# Editing a nanobody against Antigen 43

The target is Antigen 43 (Ag43) of *Escherichia coli*: MEGKADNVVLENGGRLDVLTGHTATNTRVDDGGTLDVRNGGTATTVSMGNGGVLLADSGAAVSGTRSDGKAFSIGGGQADALMLEKGSSFTLNAGDTATDTTVNGGLFTARGGTLAGTTTLNNGAILTLSGRR

The starting nanobody, numbered sequentially along its chain, is: QVQLVESGGGLVQAGGSLRLSCTASGYTGTFQSMAWYRQAPGKERELVAAIGIFGTTNYADSVKGRFTISRDNTKNTVSLQMDSLKPEDTAVYYCNAEAADPRRGRVEDFWGQGTQVTVSS

Predicted structure:
């Protein structure tokens, strides 16, 4: 009936796509796993392990635990304490705000949104600034 | 209304062990992250160890192999087993819990009052 996923473990090439209007809860994303949360998709209680991949933009709602055990959240046009490991990608849309983003080898694309707090780039991280009127 | 209460601090000789415990009350969910921080006199507060809801852990380099963090999600309790203690581990230790709000895209932090750990040589 509803597009819901619950208690999924993603590893070794496993992939979950959370489409617009759909939800996932209790998703673990371990080495080789990919969680892709589309604009308007919702994923709560996500646990990112080392080597796990998160794909999202600021129109998604994602909350969970980073690979270092600390919390992060994306939603309501905000991202807070997001950590992007290698392979992970986040797009910040115009008018939205990302606070205290850590990019550890992943890709952070800002399309006119605001970068607040400290943005940290490590391990070959890519920050792309693109945003036009 | 959320309260974090630490216990288990005290004075111990170098090489000794202590176990810190922290219990949260006034919160009906499960925290996304629980952690221990410490602050020595004249220093900034630093992360000691963190543990996620499914048990993913992270440790400061200075404590790896000596400290073990664990949590009980049903009781909202986090513990820190500290072995092979050194004088440089002397600090006030603070319990931390984090709740993530996907509706607002924010992480909310809760802190305990701190418990003193003193390691004598």
């Amino acid at each position: 009936m509803e597009g819901k996923a619950d208690n999924v473990v993603l590893e070794n090439g496993g992939r979950l796509d959370v489409l617009t209007g759909h939800t996932a809860t209790n998703t673990r994303v371990d080495d080789g796993g990919t969680l892709d949360v589309r604009n308007g998709g919702t994923a709560t209680t996500v646990s990112m392990g080392n080597g796990g991949v998160l794909l999202a933009d600021s129109g998604a709602a994602v909350s969970g635990t980073r690979s270092d055990g600390k919390a992060f959240s994306i939603g309501g046009g905000q991202a807070d304490a997001l950590m992007l490991e290698k392979g992970s990608s986040f797009t910040l849309n115009a008018g939205d705000t990302a606070t205290d983003t850590t990019v550890n080898g992943g890709l952070f694309t800002a399309r006119g949104g605001t970068l607040a707090g400290t943005t940290t780039l490590n391990n070959g991280a890519i920050l792309t600034l693109s945003g036009r009127r | 209304q959320v309260q974090l209460v630490e216990s288990g601090g005290g004075l111990v000789q170098a090489g000794g062990s202590l176990r810190l415990s922290c219990t949260a009350s006034g919160y009906t969910g499960t925290f996304q992250s629980m952690a221990w921080y410490r602050q020595a006199p004249g220093k900034e507060r630093e992360l000691v160890a963190a543990i996620g809801i499914f048990g993913t852990t992270n440790y400061a380099d200075s404590v790896k192999g000596r400290f073990t963090i664990s949590r009980d999600n049903t009781k909202n309790t986090v513990s820190l087993q500290m072995d092979s203690l050194k004088p440089e581990d002397t600090a006030v230790y603070y319990c931390n819990a984090e709740a993530a709000d996907p509706r607002r895209g924010r992480v909310e932090d809760f802190w305990g009052q701190g418990t003193q750990v003193t390691v004598s040589s």

All structures and outcomes here come from comparing computed models of the interface, not from measurement.

## A35P + P102L + R106Y

What happens with a proline in the nanobody's CDR1, plus leucine and tyrosine in CDR3?

Result: The candidate is predicted to bind far worse, so the starting design remains the incumbent. Originally, A35 grazes target K70, P102 rests on target T44 and S63, and the R106 backbone hydrogen-bonds to target S73. The candidate cannot be placed reliably, and no single edit can be blamed.

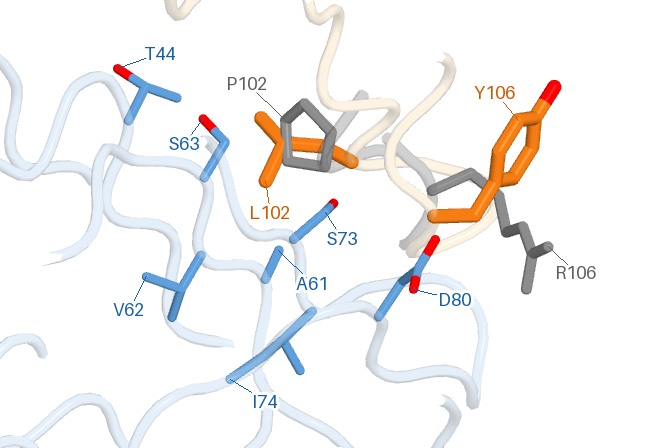
P102L + R106Y near target T44, S63 and S73, with old side chains gray, new ones orange and target residues blue. Throughout, dashed lines are the polar contacts of just the one model drawn; the text counts only contacts that most of the models share.

## R103N

Can a neutral asparagine replace this CDR3 arginine?

Result: The calculation strongly disfavors it. Both residues only brush target G75 and G76, so the contacts do not explain the loss.

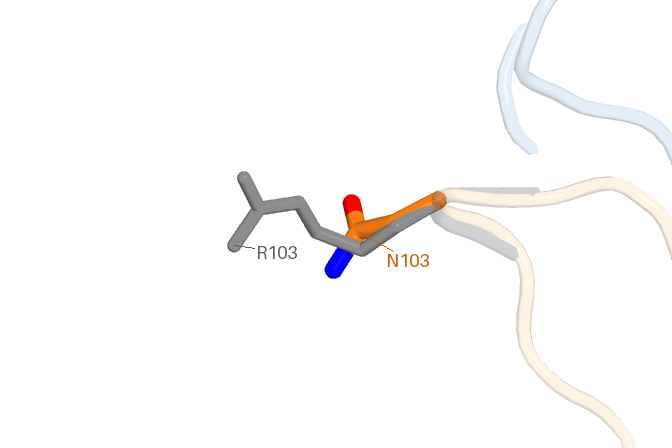
R103N, with no target residue close enough to draw.

## F54H

How does a smaller, polar ring fare in CDR2?

Result: It is predicted to strengthen binding and joins the incumbent. Histidine keeps phenylalanine's packing against target N26, T45 and S47 and adds a hydrogen bond to S47. This polar patch probably suits a ring that can both pack and bond.

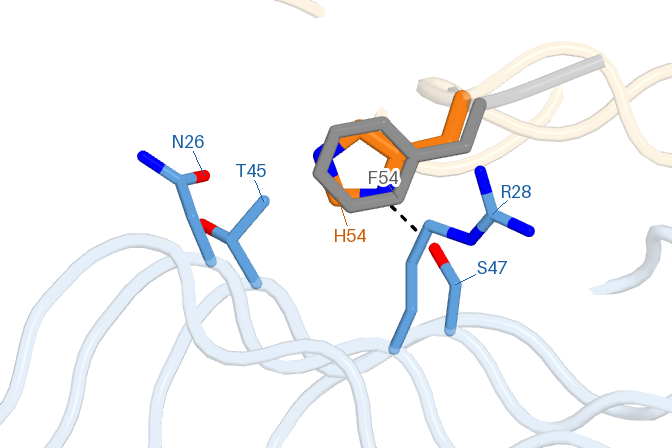
F54H beside target N26, R28, T45 and S47.

## N58S

What if this CDR2 asparagine shortens to serine?

Result: The candidate comes out ahead in the prediction and becomes the incumbent. Both residues lie against target D68, but serine also hydrogen-bonds to its backbone. The shorter side chain apparently puts a polar group at a useful distance.

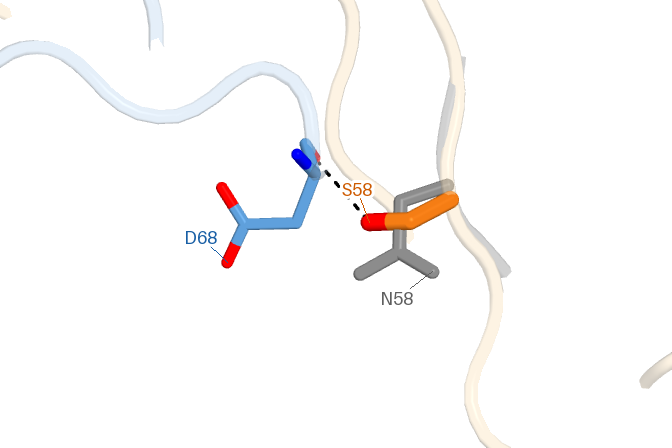
N58S beside target D68.

## A50F + S58D + G105R

How do a ring and an acid in CDR2 combine with arginine in CDR3?

Result: They underperform badly in silico, with no dependable binding arrangement. In the incumbent, A50 touches target K70, S58 bonds to target D68, and G105 shares a backbone hydrogen bond with target G75. Crowding or charge repulsion from D68 could contribute, but the effects cannot be separated.

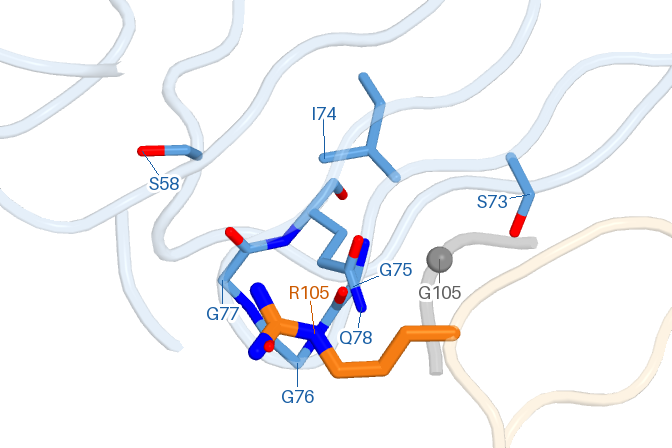
G105R, laid onto the incumbent's pose, near target S73, G75 and Q78.

## T56N

Does trading threonine for asparagine in CDR2 matter?

Result: Predicted binding is about the same, and the incumbent stays. Packing against target S67 gives way to a hydrogen bond with the backbone of target R66, apparently an even exchange.

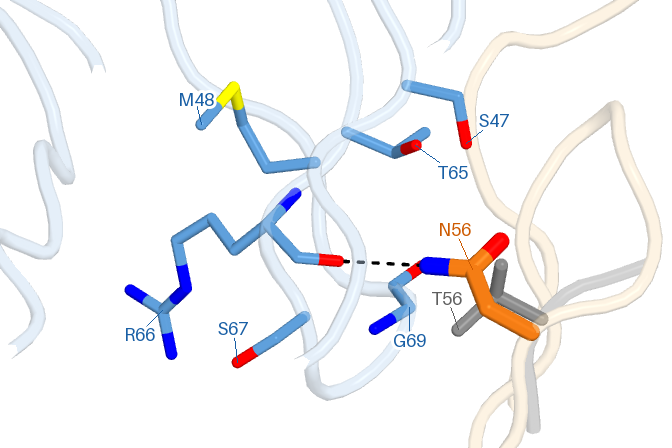
T56N near target T65, R66 and S67.

## I53Y + T56N + R103L

What if that asparagine comes with tyrosine in CDR2 and leucine in CDR3?

Result: The candidate is predicted to bind better, and all three edits enter the incumbent. Y53 lies against target T45, as isoleucine does, and L103 retains the backbone bond to target G76. N56 trades threonine's packing for hydrogen bonds to target T65 and the R66 backbone.

Elsewhere, binder Q32 gains packing and a hydrogen bond with target T45, while binder H54 loses its bond to target S47. T56N alone is neutral, so the gain seems to need at least one companion edit.

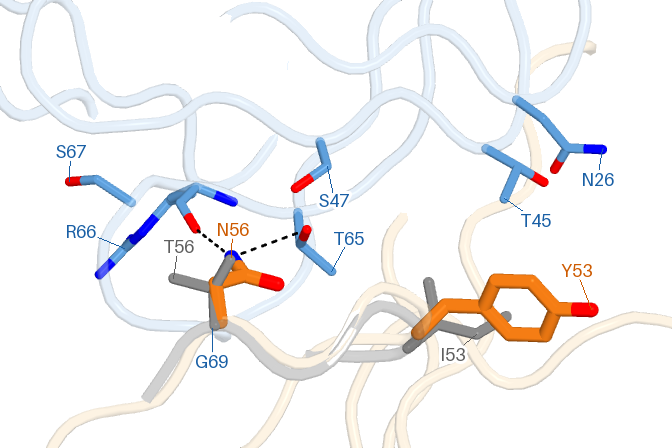
I53Y + T56N near target T45, T65 and R66.

## Y53F

What does removing this CDR2 tyrosine's hydroxyl do?

Result: The prediction is about level, and Y53 stays. Either ring rests on target T45, suggesting that the hydroxyl contributes little.

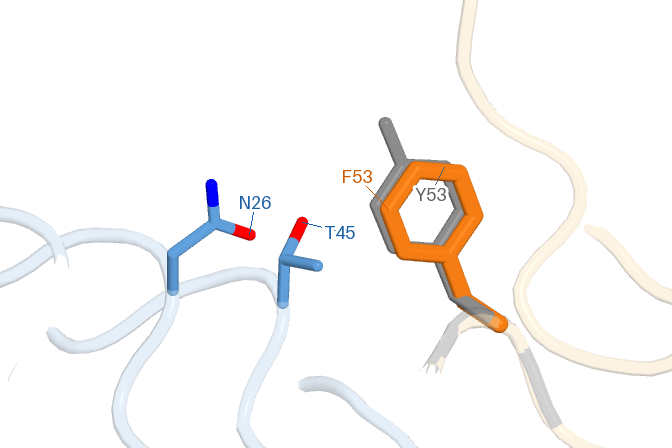
Y53F beside target N26 and T45.

## I51T

Can a polar threonine replace this CDR2 isoleucine?

Result: The calculation has no real preference, so I51 remains. Both residues only skim target G69. Binder H54 loses its packing against target T45, at little apparent cost.

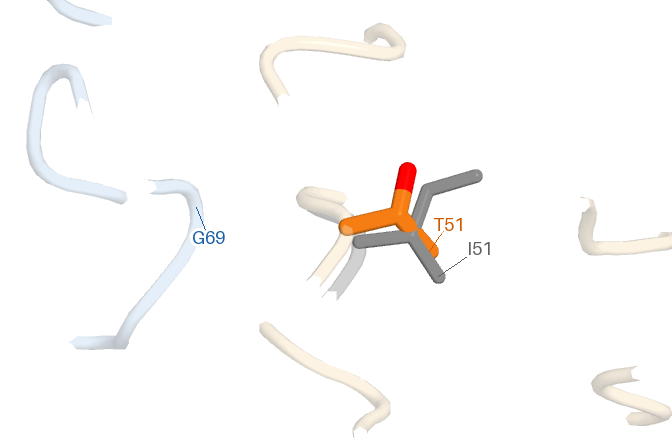
I51T near target G69.

## S58A

What happens when this CDR2 serine loses its hydroxyl?

Result: The edit is predicted to weaken binding and is dropped. Alanine still touches target D68 but loses the bond to its backbone. A new bond from binder H54 to target N26 does not compensate, supporting the inference that serine's hydroxyl matters.

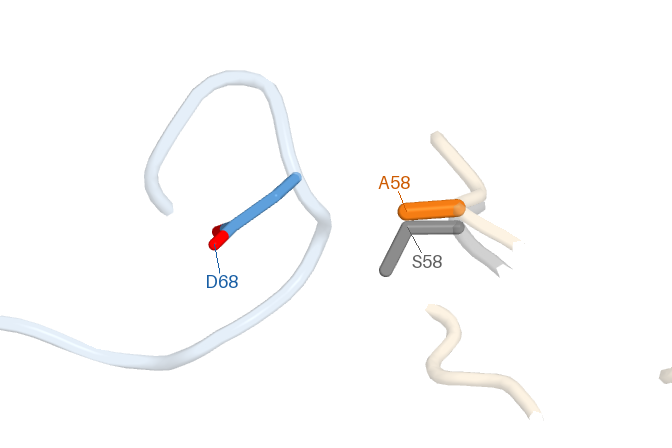
S58A beside target D68.

## G52A + S58K + G105P

How do alanine and lysine in CDR2 fare alongside proline in CDR3?

Result: The candidate comes out far behind in the prediction. A52 gains packing against target T65, but K58 loses the bond to target D68. P105, which has no backbone NH, rests on target Q78 instead of bonding to G75. Binder Q32 and S33 also lose contacts, so the damage may have several sources.

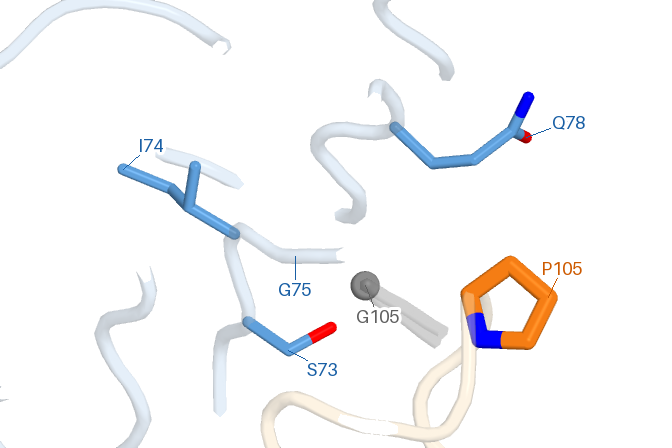
G105P near target S73, G75 and Q78.

## A50I

What does a larger, branched side chain do at the start of CDR2?

Result: It underperforms in silico, and A50 stays. Isoleucine reaches target G69 as well as K70, but binder N56 and S58 lose their bonds to the target backbone. The added bulk may displace its neighbors.

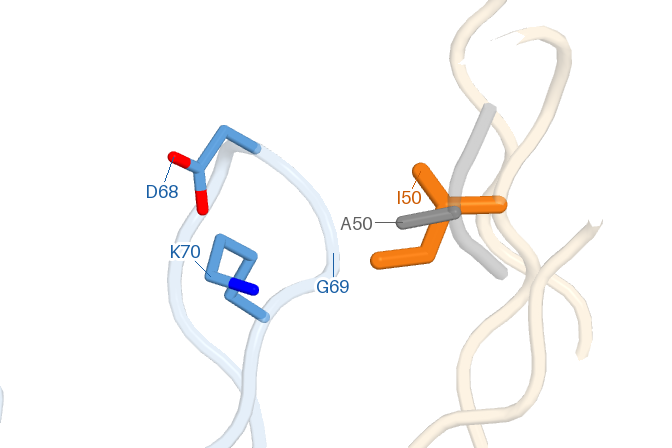
A50I near target D68, G69 and K70.

## A50Y

And what about an aromatic ring there?

Result: Tyrosine is predicted to bind far worse than alanine. It spreads over target D68, G69 and K70, yet framework residue Y37 loses its hydrogen bond to K70, and binder Q32 leaves target T45. The penalty at position 50 appears to grow with size.

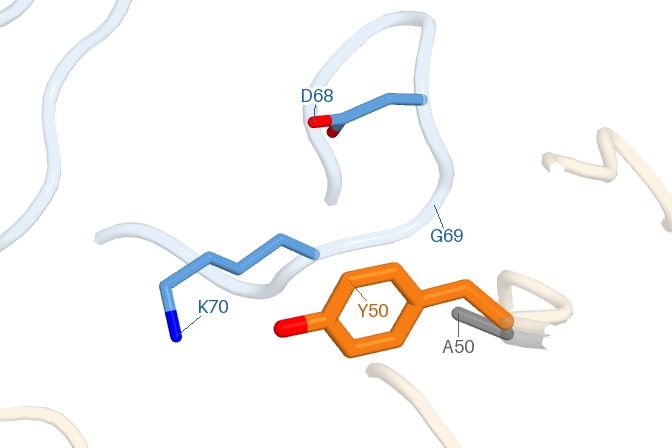
A50Y near target D68, G69 and K70.

## S33G + N56L + T57S

What follows from glycine in CDR1 with leucine and serine in CDR2?

Result: The candidate roughly ties in silico and is not kept. G33 gives up serine's bond to target G69 and its packing, while position 57 stays peripheral. L56 exchanges hydrogen bonds for packing against target S47, M48, G49 and S67. That packing, with a new backbone bond from binder G52 to target G69, may offset the losses.

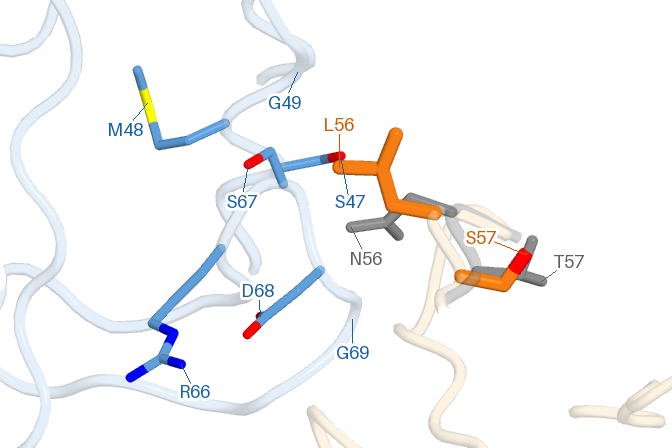
N56L + T57S near target S47, M48, S67 and D68.

## E98M

Can uncharged methionine stand in for this CDR3 glutamate?

Result: The calculation disfavors it, so E98 remains. Methionine lies against target K70 and A71 but forfeits the salt bridge to K70 and the hydrogen bond to the A71 backbone. Binder Q32 and A50 lose contacts too. Packing seems a poor substitute for pairing the lysine's charge.

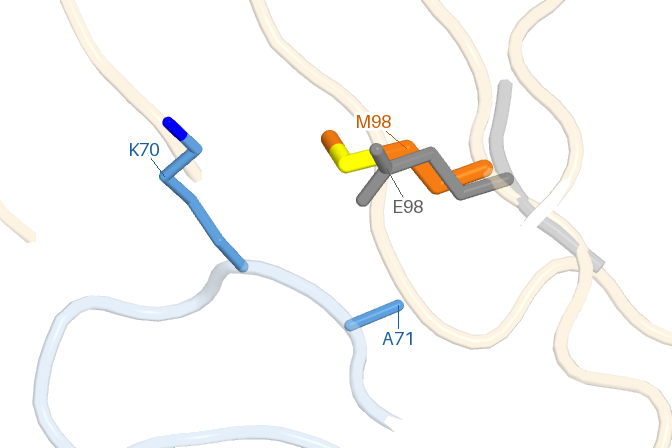
E98M beside target K70 and A71.

## Y53F + N56D + G105S

How do phenylalanine and aspartate in CDR2 combine with serine in CDR3?

Result: They are predicted to weaken binding greatly. F53 still meets target T45, and D56 swaps its hydrogen bonds for a salt bridge to target R28. S105 loses the backbone bond to target G75, and binder D101 loses its own to target S73. Since Y53F alone is neutral, suspicion falls on the other two edits.

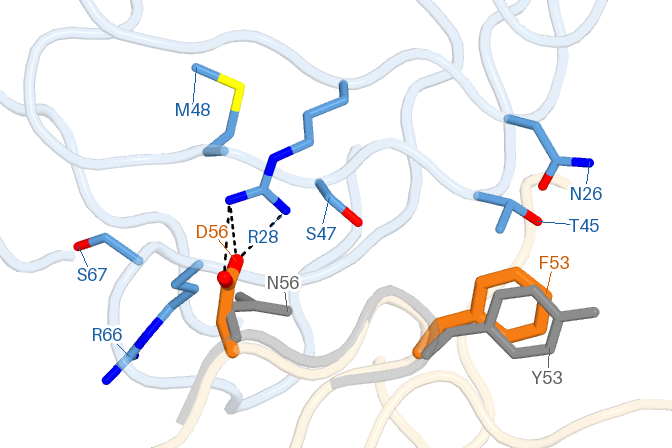
Y53F + N56D near target R28, T45 and R66.

## S33D + G52Y + P102V

What happens with one edit in each CDR?

Result: The candidate falls far behind in the prediction and has no trustworthy placement. In the incumbent, S33 bonds to target G69, G52 sits near that same residue, and P102 rests on target T44 and S63. New charge, bulk or loop flexibility could each be responsible.

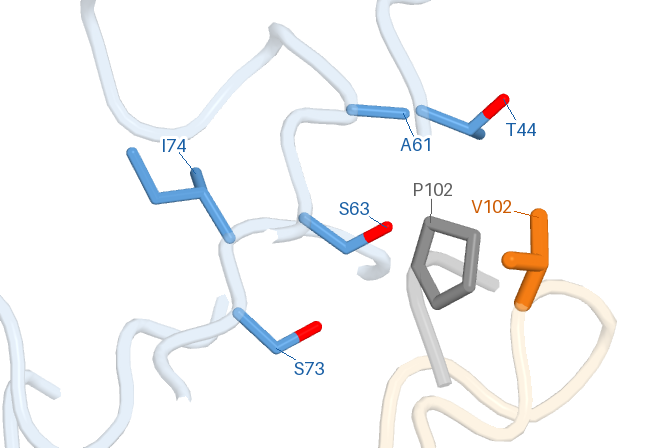
P102V, laid onto the incumbent's pose, near target T44, A61 and S63.

## G52Y

What does that CDR2 tyrosine do alone?

Result: It is strongly disfavored by the calculation. Glycine makes only glancing contact with target T65 and G69, whereas tyrosine presses against G69. Binder S33 loses its bond there, and binder Q32 shifts from target T45 to A71. Despite a new bond from binder R106 to target Q78, the ring appears too bulky for this spot.

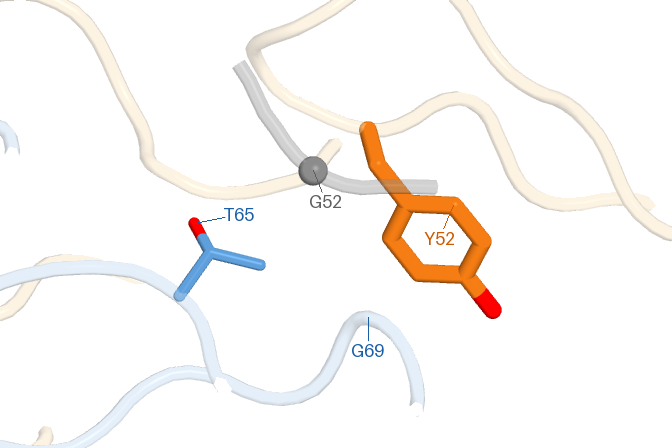
G52Y beside target T65 and G69.

## What the target wants from a binder

The best design carries I53Y + F54H + T56N + N58S + R103L, has a confidently modelled interface, and is predicted to bind far better than the start: QVQLVESGGGLVQAGGSLRLSCTASGYTGTFQSMAWYRQAPGKERELVAAIGYHGNTSYADSVKGRFTISRDNTKNTVSLQMDSLKPEDTAVYYCNAEAADPLRGRVEDFWGQGTQVTVSS

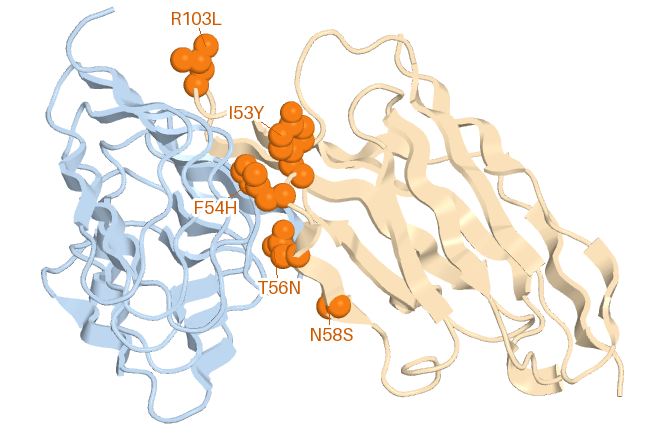
The final complex, with the target pale blue, the binder pale orange and changed side chains as orange spheres.

The predictions favor polar partners around target K70: an acid at binder position 98, supported by hydrogen bonds from Y37 and N96. In CDR2 they favor a polar ring at 54 and a short hydroxyl side chain at 58 that reaches the target D68 backbone. Position 53 accepts either tested ring against target T45. Position 56 can hydrogen-bond through asparagine or, in one combination, pack through leucine.

The modelled CDR3 holds target S73, G75, G76, Q78 and D80 largely through its backbone. Keeping binder G105 looks prudent, although every replacement comes with other edits. At 103, leucine belongs to the best combination, while asparagine is strongly disfavored.

Finally, the predictions favor avoiding bulk at binder positions 50 and 52, where larger side chains gain contacts of their own while other residues lose hydrogen bonds.